The starting design is a 77-residue minibinder that lays two helices against its target, the heme ABC exporter ATP-binding protein CcmA from Bacillaceae.

Target sequence: MKELGNMLELRNMTKTLGDKLVLRNITLTLEKGEILAVIGPNGAGKSTFFKCTVGLLQPTSGEIYLNGKLVKKNSAEMKQRIGFLGHESFLYNNLSPLENLKFYGKLYKVKDLETKANELLKEVGLYLFRDIPIRSFSRGMMQRLAIARVLLPDPEILMLDEPHTGLDQEAVALLNTIILKKRESGTSILIISHDFEQVQALADRAAVLRKGKIVSAKRLGGEVSMAELKQWYEAEVKGT

Starting binder sequence: MSEENKIIVKELEKLIELIKEDLQEALRIIRETLDRLSKNPNVSEEVADSFEELGRDVIFAHMQMIDQVEEIIDELR

Predicted starting complex, target first:
Amino acid sequence: MKELGNMLELRNMTKTLGDKLVLRNITLTLEKGEILAVIGPNGAGKSTFFKCTVGLLQPTSGEIYLNGKLVKKNSAEMKQRIGFLGHESFLYNNLSPLENLKFYGKLYKVKDLETKANELLKEVGLYLFRDIPIRSFSRGMMQRLAIARVLLPDPEILMLDEPHTGLDQEAVALLNTIILKKRESGTSILIISHDFEQVQALADRAAVLRKGKIVSAKRLGGEVSMAELKQWYEAEVKGT
Amino acid sequence: MSEENKIIVKELEKLIELIKEDLQEALRIIRETLDRLSKNPNVSEEVADSFEELGRDVIFAHMQMIDQVEEIIDELR
């Protein structure tokens, strides 16, 4: 028996870059087993929000709680429990997909590594290319491998920054299947996105980030139409 | 954006590419060292574990450096 609760909690998370206040007292929760989408216009602070949340940038002030425990700067616990995918893949270009996954798997002490790596390569559609060095890969193939790299340690929290960008329709469908499967297995997922079709298809909840603030959040649950989602979003970003 | 800021942004983009190239070389060294440590019966488990942590930290540090440069670029735009 498991209590419902928050997997991630941001309390008054604030970030200043020089004199510019980029994030303004962000208070937001990610529930256990939830897919939360964070949406907003360009310049709203989505990239800075993502980076602060995953630990790549230090917030100027505020607190981050992981499974109820206050997280210190650059904690080993945070690094091991959060899988994140940003703009950069951080793959080793001279290795094949399988070699990349074996390398990262050894580095993160992944159990049953050979089996798990091959299964992930099948899931992302790269198994036939598993022995070909990735230097020749298309952007879409690199994205698929980066997804596999992030999933390999089976993280409790998965944080994805615009993960659908640059993918063809087949790759989008594959990624969504993977995301939904991970949510069903209990993984908590935060997605930064501007793709309302994907947000509506995936997210349990959406939050609007505007001018550095979370201005609204809305439960989706598969009952909110695309038209309702867009109408809500436009009202929240145009209300200024 | 001013013409001066455009020049600075271009230089910072070059710095990002250098950091990425450096990361590729660091990954090579980390991988080769992990392999050598795993095959050396004279290396304690504690030393191997410490190197694994160092490898993860090096990768994370490169991610942080790239993000810091991007932060400056965004401020100039």
């Amino acid at each position: 028996m498991k209590e419902l609760g928050n997997m991630l909690e941001l309390r008054n998370m604030t970030k200043t870059l020089g004199d510019k206040l980029v994030l303004r007292n962000i208070t937001l929760t990610l529930e256990k087993g939830e897919i939360l989408a964070v949406i907003g216009p360009n310049g709203a602070g989505k990239s800075t929000f993502f980076k602060c949340t995953v630990g790549l940038l230090q917030p100027t002030s505020g607190e981050i709680y992981l499974n109820g425990k206050l997280v210190k700067k650059n904690s080993a616990e945070m690094k091991q429990r959060i899988g994140f995918l940003g703009h950069e893949s951080f793959l080793y270009n001279n290795l094949s997909p399988l070699e990349n996954l074996k390398f990262y798997g050894k580095l993160y002490k992944v159990k049953d590594l050979e089996t798990k790596a091959n299964e992930l390569l099948k899931e992302v559609g790269l198994y036939l290319f598993r022995d070909i060095p990735i230097r020749s890969f298309s952007r879409g193939m690199m994205q698929r491998l980066a997804i596999a790299r992030v999933l390999l340690p089976d993280p409790e929290i998965l944080m994805l920054d615009e993960p659908h960008t640059g993918l063809d329709q087949e790759a989008v469908a594959l990624l969504n299947t993977i995301i939904l499967k991970k949510r069903e297995s209990g993984t908590s997922i935060l997605i930064i996105s501007h793709d309302f079709e994907q947000v509506q298809a995936l997210a349990d909840r959406a939050a609007v980030l505007r001018k550095g603030k979370i201005v609204s959040a809305k439960r989706l649950g598969g009952e909110v139409s695309m038209a309702e989602l867009k109408q809500w979003y436009e009202a929240e970003v145009k209300g200024t | 954006m001013s013409e001066e800021n455009k020049i600075i942004v271009k230089e910072l983009e070059k710095l990002i590419e250098l950091i990425k190239e450096d990361l590729q070389e660091a990954l090579r060294i980390i991988r080769e060292t992990l392999d050598r440590l795993s095959k050396n019966p004279n290396v304690s488990e504690e030393v191997a574990d410490s190197f694994e942590e160092l490898g993860r930290d090096v990768i994370f540090a490169h991610m942080q450096m790239i993000d810091q440069v991007e932060e400056i670029i965004d401020e100039l735009r």

All structures here are models, and the effects on binding are estimated from them without any experimental test.

Binder helix 1 runs along the target loop from E88 to L95 and onto the target helix bearing F103 and L107. Helix 2 covers target L56, F84 and F90, and its acidic side chains pair with target K51, K79 and K109. Each mutant is built on, and compared with, the best design so far, called the parent.

Q24T shortens a helix 1 glutamine that hydrogen-bonds to the backbone of target L91 and N93 and rests against N93. The mutation is predicted to be strongly deleterious. The model cannot place this mutant reliably, but a short, branched threonine probably cannot reach the loop backbone as the glutamine amide does.

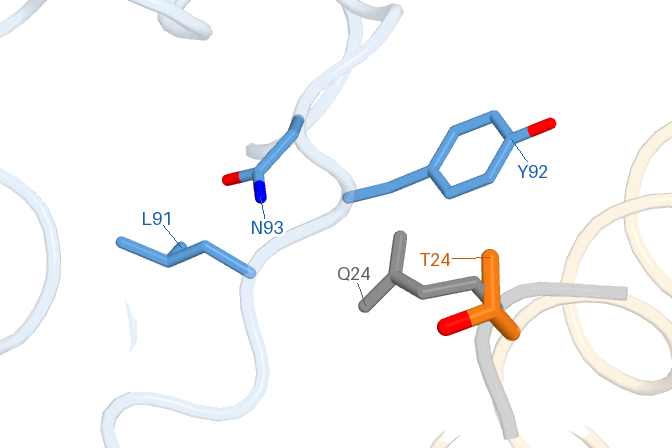
Q24T beside target L91, Y92 and N93, with the old side chain in gray, the new one in orange and target residues in blue. Each close-up shows one of several predicted models, with close polar atoms joined by dashes; the description keeps to bonds found in a majority of the models.

K20Y puts an aromatic ring on helix 1 in place of a lysine that lies against target E88 and forms a salt bridge with it. This mutant underperforms in silico and is set aside. Its position on the target is uncertain, though loss of the charge pair is a plausible cost.

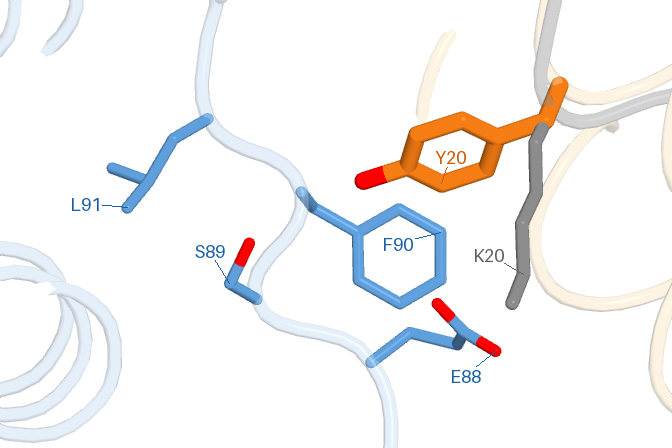
Binder K20Y with target E88, S89, F90 and L91.

On helix 2, F60L replaces the ring that sits against target L56, K79 and F84. The calculation disfavors the change. No dependable complex emerges, so it is only an inference that leucine, although hydrophobic, offers too little surface to span this patch.

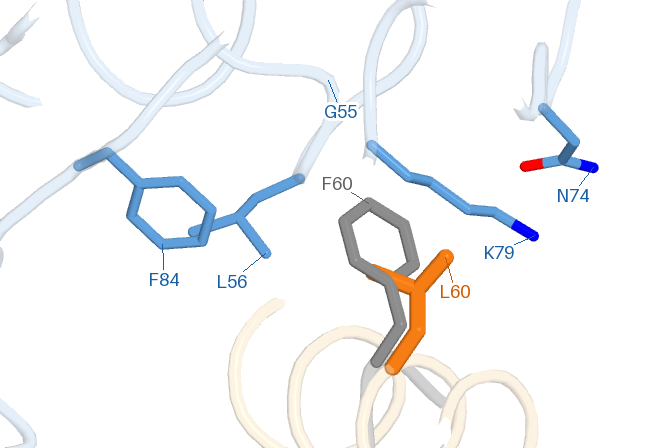
F60L among target L56, K79 and F84.

Q24M exchanges the binder glutamine bonded to the backbone of target L91 and N93 for a nonpolar side chain of similar length. It comes out behind in the prediction, though by less than threonine. The docking is again unresolved. Length alone appears insufficient, presumably because methionine lacks the amide that makes the hydrogen bonds.

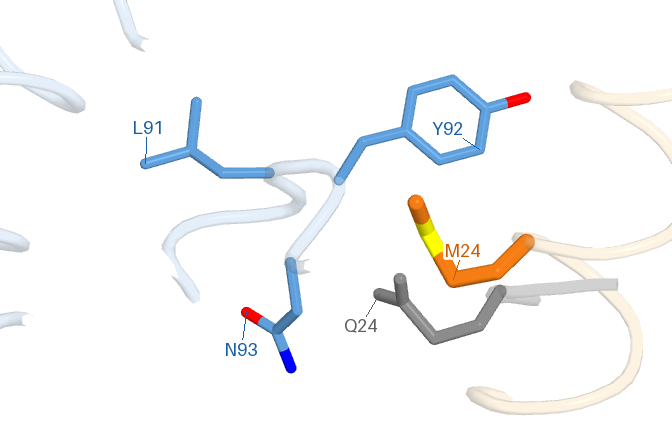
Q24M next to target L91, Y92 and N93.

Q64N and E70K arrive together on helix 2. In the parent, Q64 touches target L56, while E70 pairs with target K51 and lies near the like-charged target E88. The double mutant underperforms badly in silico, and its contacts cannot be read with confidence. Lysine could relieve repulsion from E88 but would face K51, and asparagine may fall short of L56. Either mutation could be responsible.

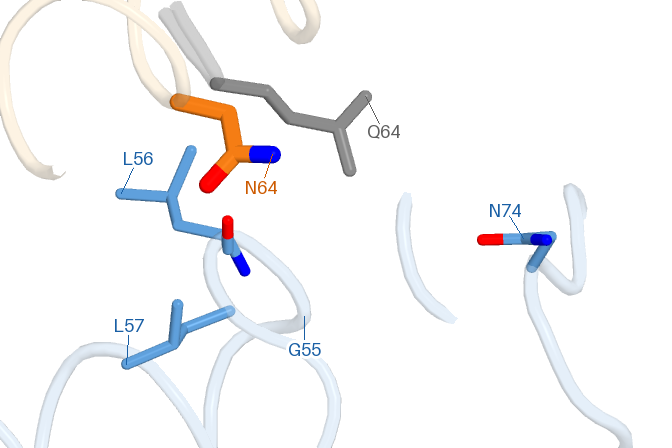
Q64N with target G55, L56, L57 and N74.

L27I moves the branch point of a helix 1 side chain that leans on target Y92 and F103. It is predicted to be deleterious, so the starting design remains the parent. With no trustworthy bound arrangement, the contacts offer no explanation. Since the two residues are the same size, shape or helix preference may matter.

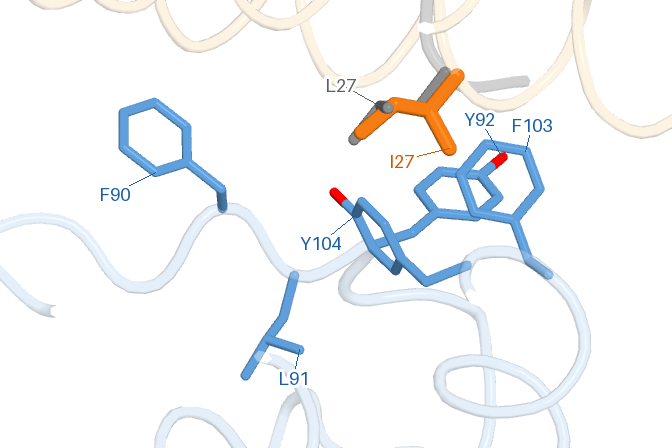
L27I near target Y92, F103 and Y104.

L27F swaps that same leucine, the neighbor of target Y92 and F103, for an aromatic residue. The mutant comes out far ahead in the prediction and becomes the parent. F27 keeps both contacts and adds target F90, L91 and Y104, while binder I59 gains contact with F103. The ring seems to fill a largely aromatic hollow between the target's loop and helix that leucine only partly occupies.

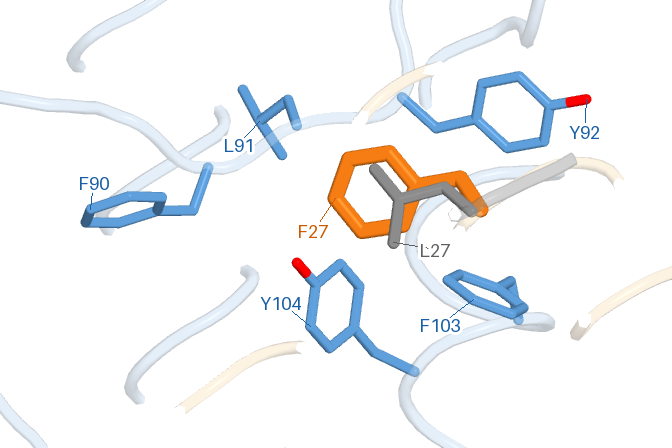
L27F amid target F90, L91, Y92, F103 and Y104.

L34M is paired with D57A. Binder L34, on helix 1, contacts target F103 and L107, and binder D57, on helix 2, forms a salt bridge with target K79. The pair is predicted to be neutral and is not kept. M34 holds the old contacts and adds target K106, A57 has no steady partner, and binder E70 gains a hydrogen bond to target H87. Both changes may be minor, or a gain may offset a loss.

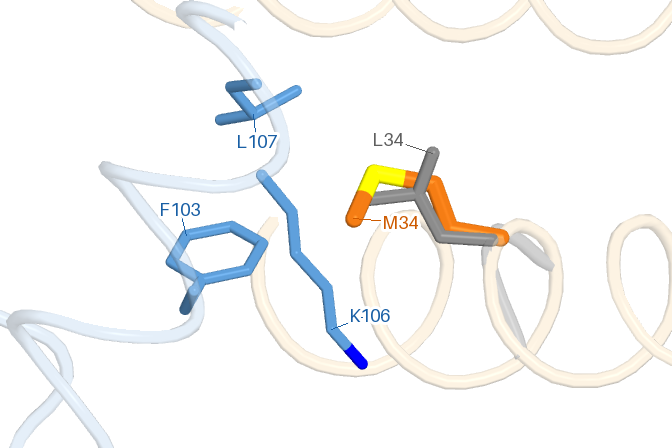
L34M alongside target F103, K106 and L107.

F60Q places a polar amide where the parent's ring meets target G55, L56, K79 and F84. It is heavily disfavored by the calculation, which finds no convincing placement for the binder. Taken with F60L, this suggests that the site needs a large nonpolar surface, of which leucine supplies some and glutamine little.

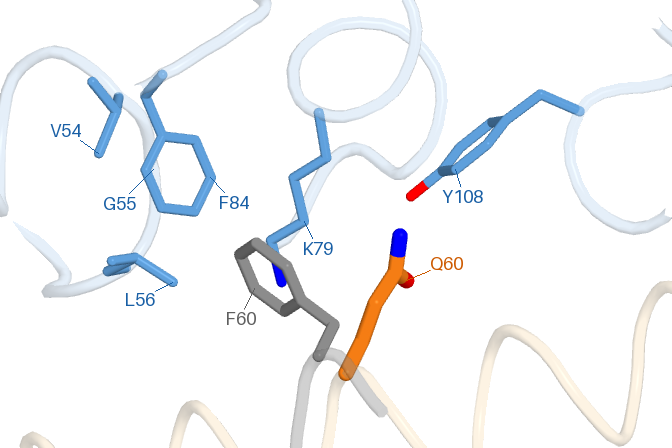
F60Q with target G55, L56, K79 and F84.

D67A trims a helix 2 aspartate that touches target K51 and L56 and makes a salt bridge with K51. The mutant outperforms the parent in silico and takes its place. A67 gives up the charge pair, stays against both residues and adds target L57. Stripping water from a carboxylate beside these leucines may cost more than the salt bridge returns, especially with binder E70 available to K51. Alanine also suits a helix well.

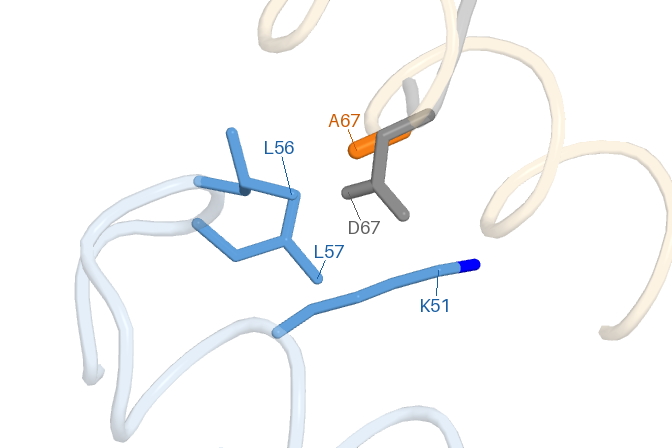
D67A facing target K51, L56 and L57.

F27W and A67L enlarge two binder residues at once: F27, which touches target F90, L91, Y92, F103 and Y104, and A67, which touches target K51, L56 and L57. The prediction puts this mutant far behind, and its binding mode is left in doubt. Crowding at either site would account for the result, but the two are not separated here.

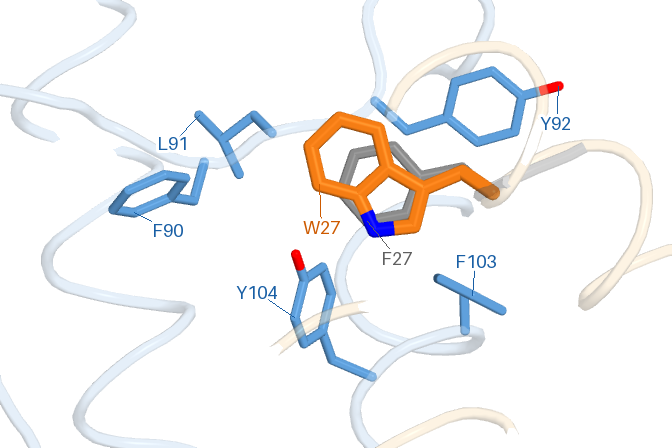
F27W among target F90, Y92, F103 and Y104.

R31K keeps the positive charge of a helix 1 arginine that, in this parent, lies across target Y92, L95 and F103 and pairs with target E99. The calculation shows no real preference, and the parent stands. K31 retains the packing without the salt bridge, and binder A67 slips away from target L57. The long side chain may therefore matter more than the link to E99.

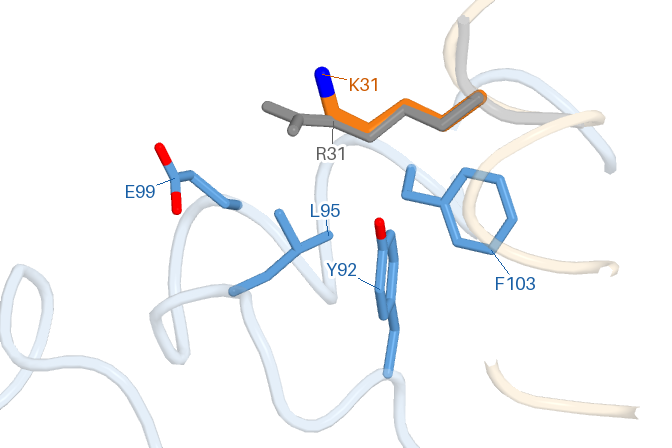
R31K with target Y92, L95, E99 and F103.

F27K comes with E52S. The first replaces the binder ring set among target F90, L91, Y92, F103 and Y104, and the second a helix 2 glutamate paired with target K109. Together they are predicted to be highly deleterious. K27 still touches Y92 and F103, and it hydrogen-bonds to Y104 and the backbone of F90 and L91, while S52 meets target L107. Binder R31 loses Y92, and binder L34 loses F103. The new hydrogen bonds probably do not repay the burial of a charge, although E52S may share the blame.

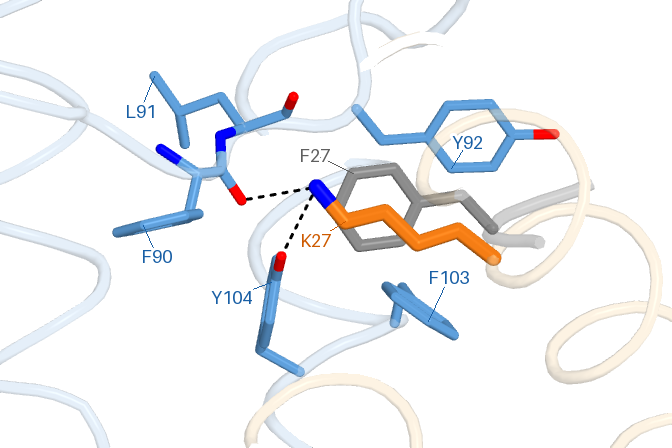
F27K beside target F90, L91, Y92, F103 and Y104.

Q24W and I66R alter the helix 1 glutamine that holds the backbone of target L91 and N93, and a helix 2 isoleucine resting on target F90. In silico, the mutant underperforms by a wide margin. W24 lies against target Y92 without the backbone bonds, and R66 forms a salt bridge with target E88. Binder K20 no longer packs against E88, and binder F27 trades target F90 and L91 for L95. Helix 1 appears to be seated less well, through either mutation or both.

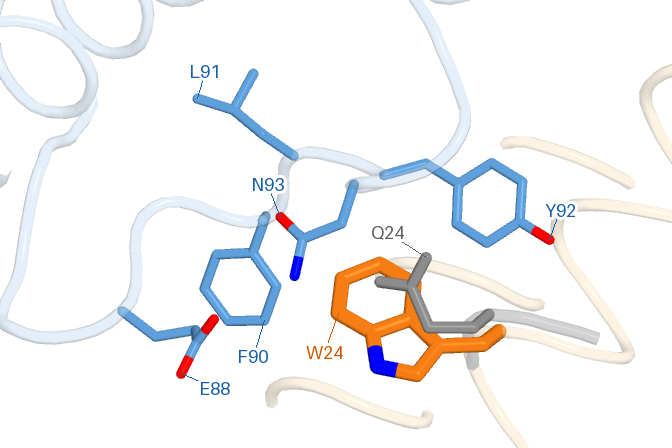
Q24W near target F90, L91, Y92 and N93.

S38E adds an acid at a helix 1 position with no consistent target contact. It comes out level in the prediction and is not carried forward. E38 does form a salt bridge with target K106, but such a pair at the rim of an interface likely competes with water and adds little.

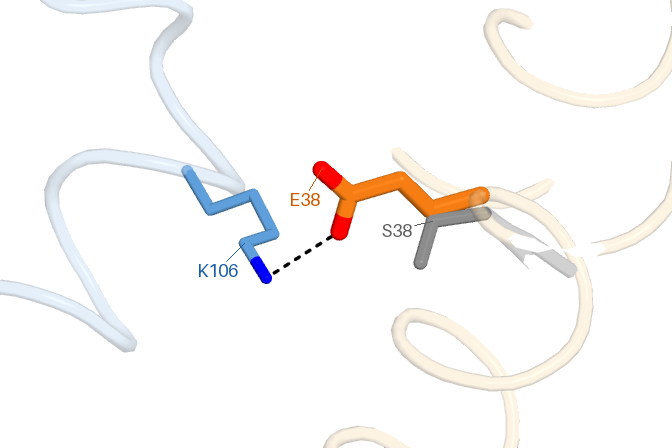
S38E and target K106.

E75N shortens and neutralizes a residue near the end of helix 2 that leans on target L17. The predicted effect is neutral, leaving the parent unchanged. N75 only grazes target L17 and K20, which suggests that the glutamate's contact contributes little.

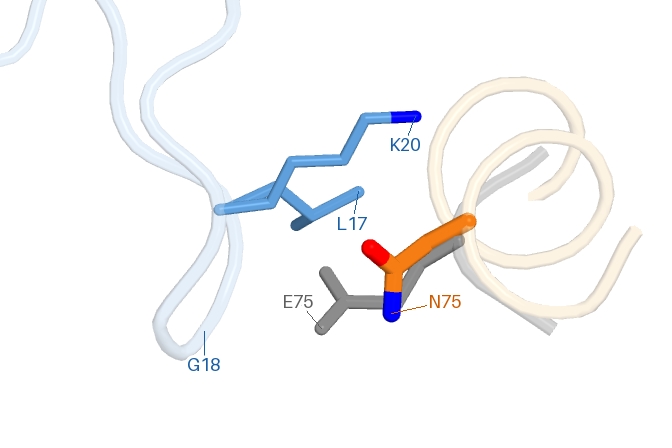
E75N with target L17, G18 and K20.

E52R and E75Y replace two helix 2 glutamates, the first paired with target K109 and the second touching target L17. The calculation favors this mutant, and both mutations are kept. R52 hydrogen-bonds to the backbone of target K106 and lies along L107 and K109, despite sharing the lysine's charge. Binder E45 gains a salt bridge with K109 and binder D49 now packs against it, perhaps easing that repulsion. Y75 covers target L17 and K20 and makes a backbone hydrogen bond with the latter. Binder L34 loses target F103 and L107. Added contact toward both ends of the helix plausibly outweighs that loss, but neither mutation can be credited alone.

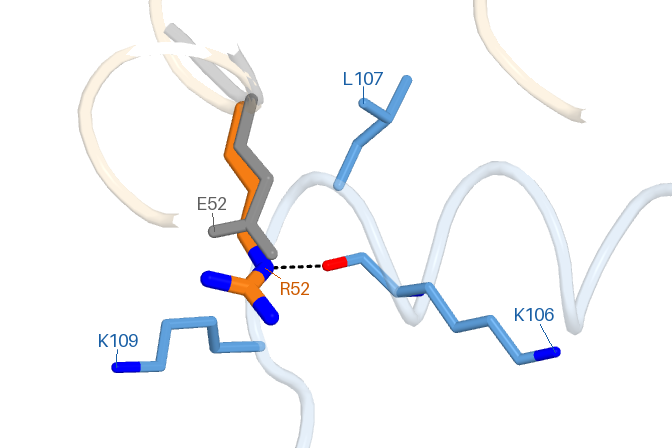
E52R beside target K106, L107 and K109.

This mutant is the best design overall, carrying L27F, E52R, D67A and E75Y. It comes out far ahead of the starting design in the prediction, with a confidently modeled interface.

Final binder sequence: MSEENKIIVKELEKLIELIKEDLQEAFRIIRETLDRLSKNPNVSEEVADSFRELGRDVIFAHMQMIAQVEEIIDYLR

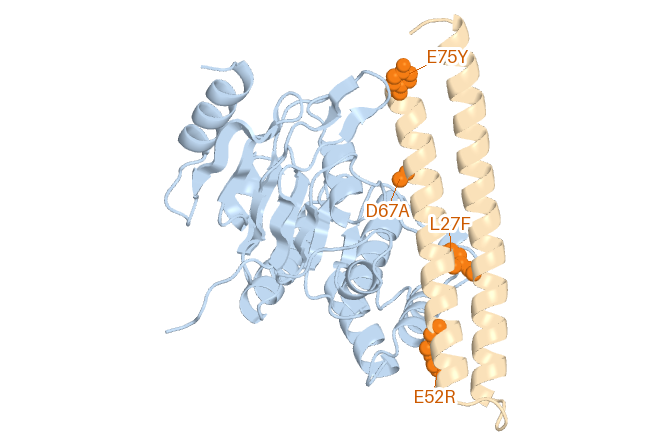
The whole final complex, with the target in pale blue, the binder in pale orange and side chains that differ from the start as orange spheres.

Against this target, the predictions favor a binder anchored by two phenylalanines: F27 among target F90, L91, Y92, F103 and Y104, and F60 against target G55, L56, K79 and F84. Along the target loop, they prefer glutamine at binder position 24 for its backbone hydrogen bonds and lysine at binder position 20 opposite target E88. Binder position 67 does best with a small, nonpolar alanine, and arginine at 52 with tyrosine at 75 is favored as a pair. Binder position 31 accepts lysine as well as arginine, and an extra salt bridge from position 38 brings no predicted gain.

The predictions argue against smaller or polar replacements for F60, aliphatic residues at 27, and loss of the amide at 24 or the charge at 20. Tryptophan or lysine at 27, serine at 52, asparagine at 64, arginine at 66, leucine at 67 and lysine at 70 also merit caution in the binder, though each appears only within a disfavored double mutant.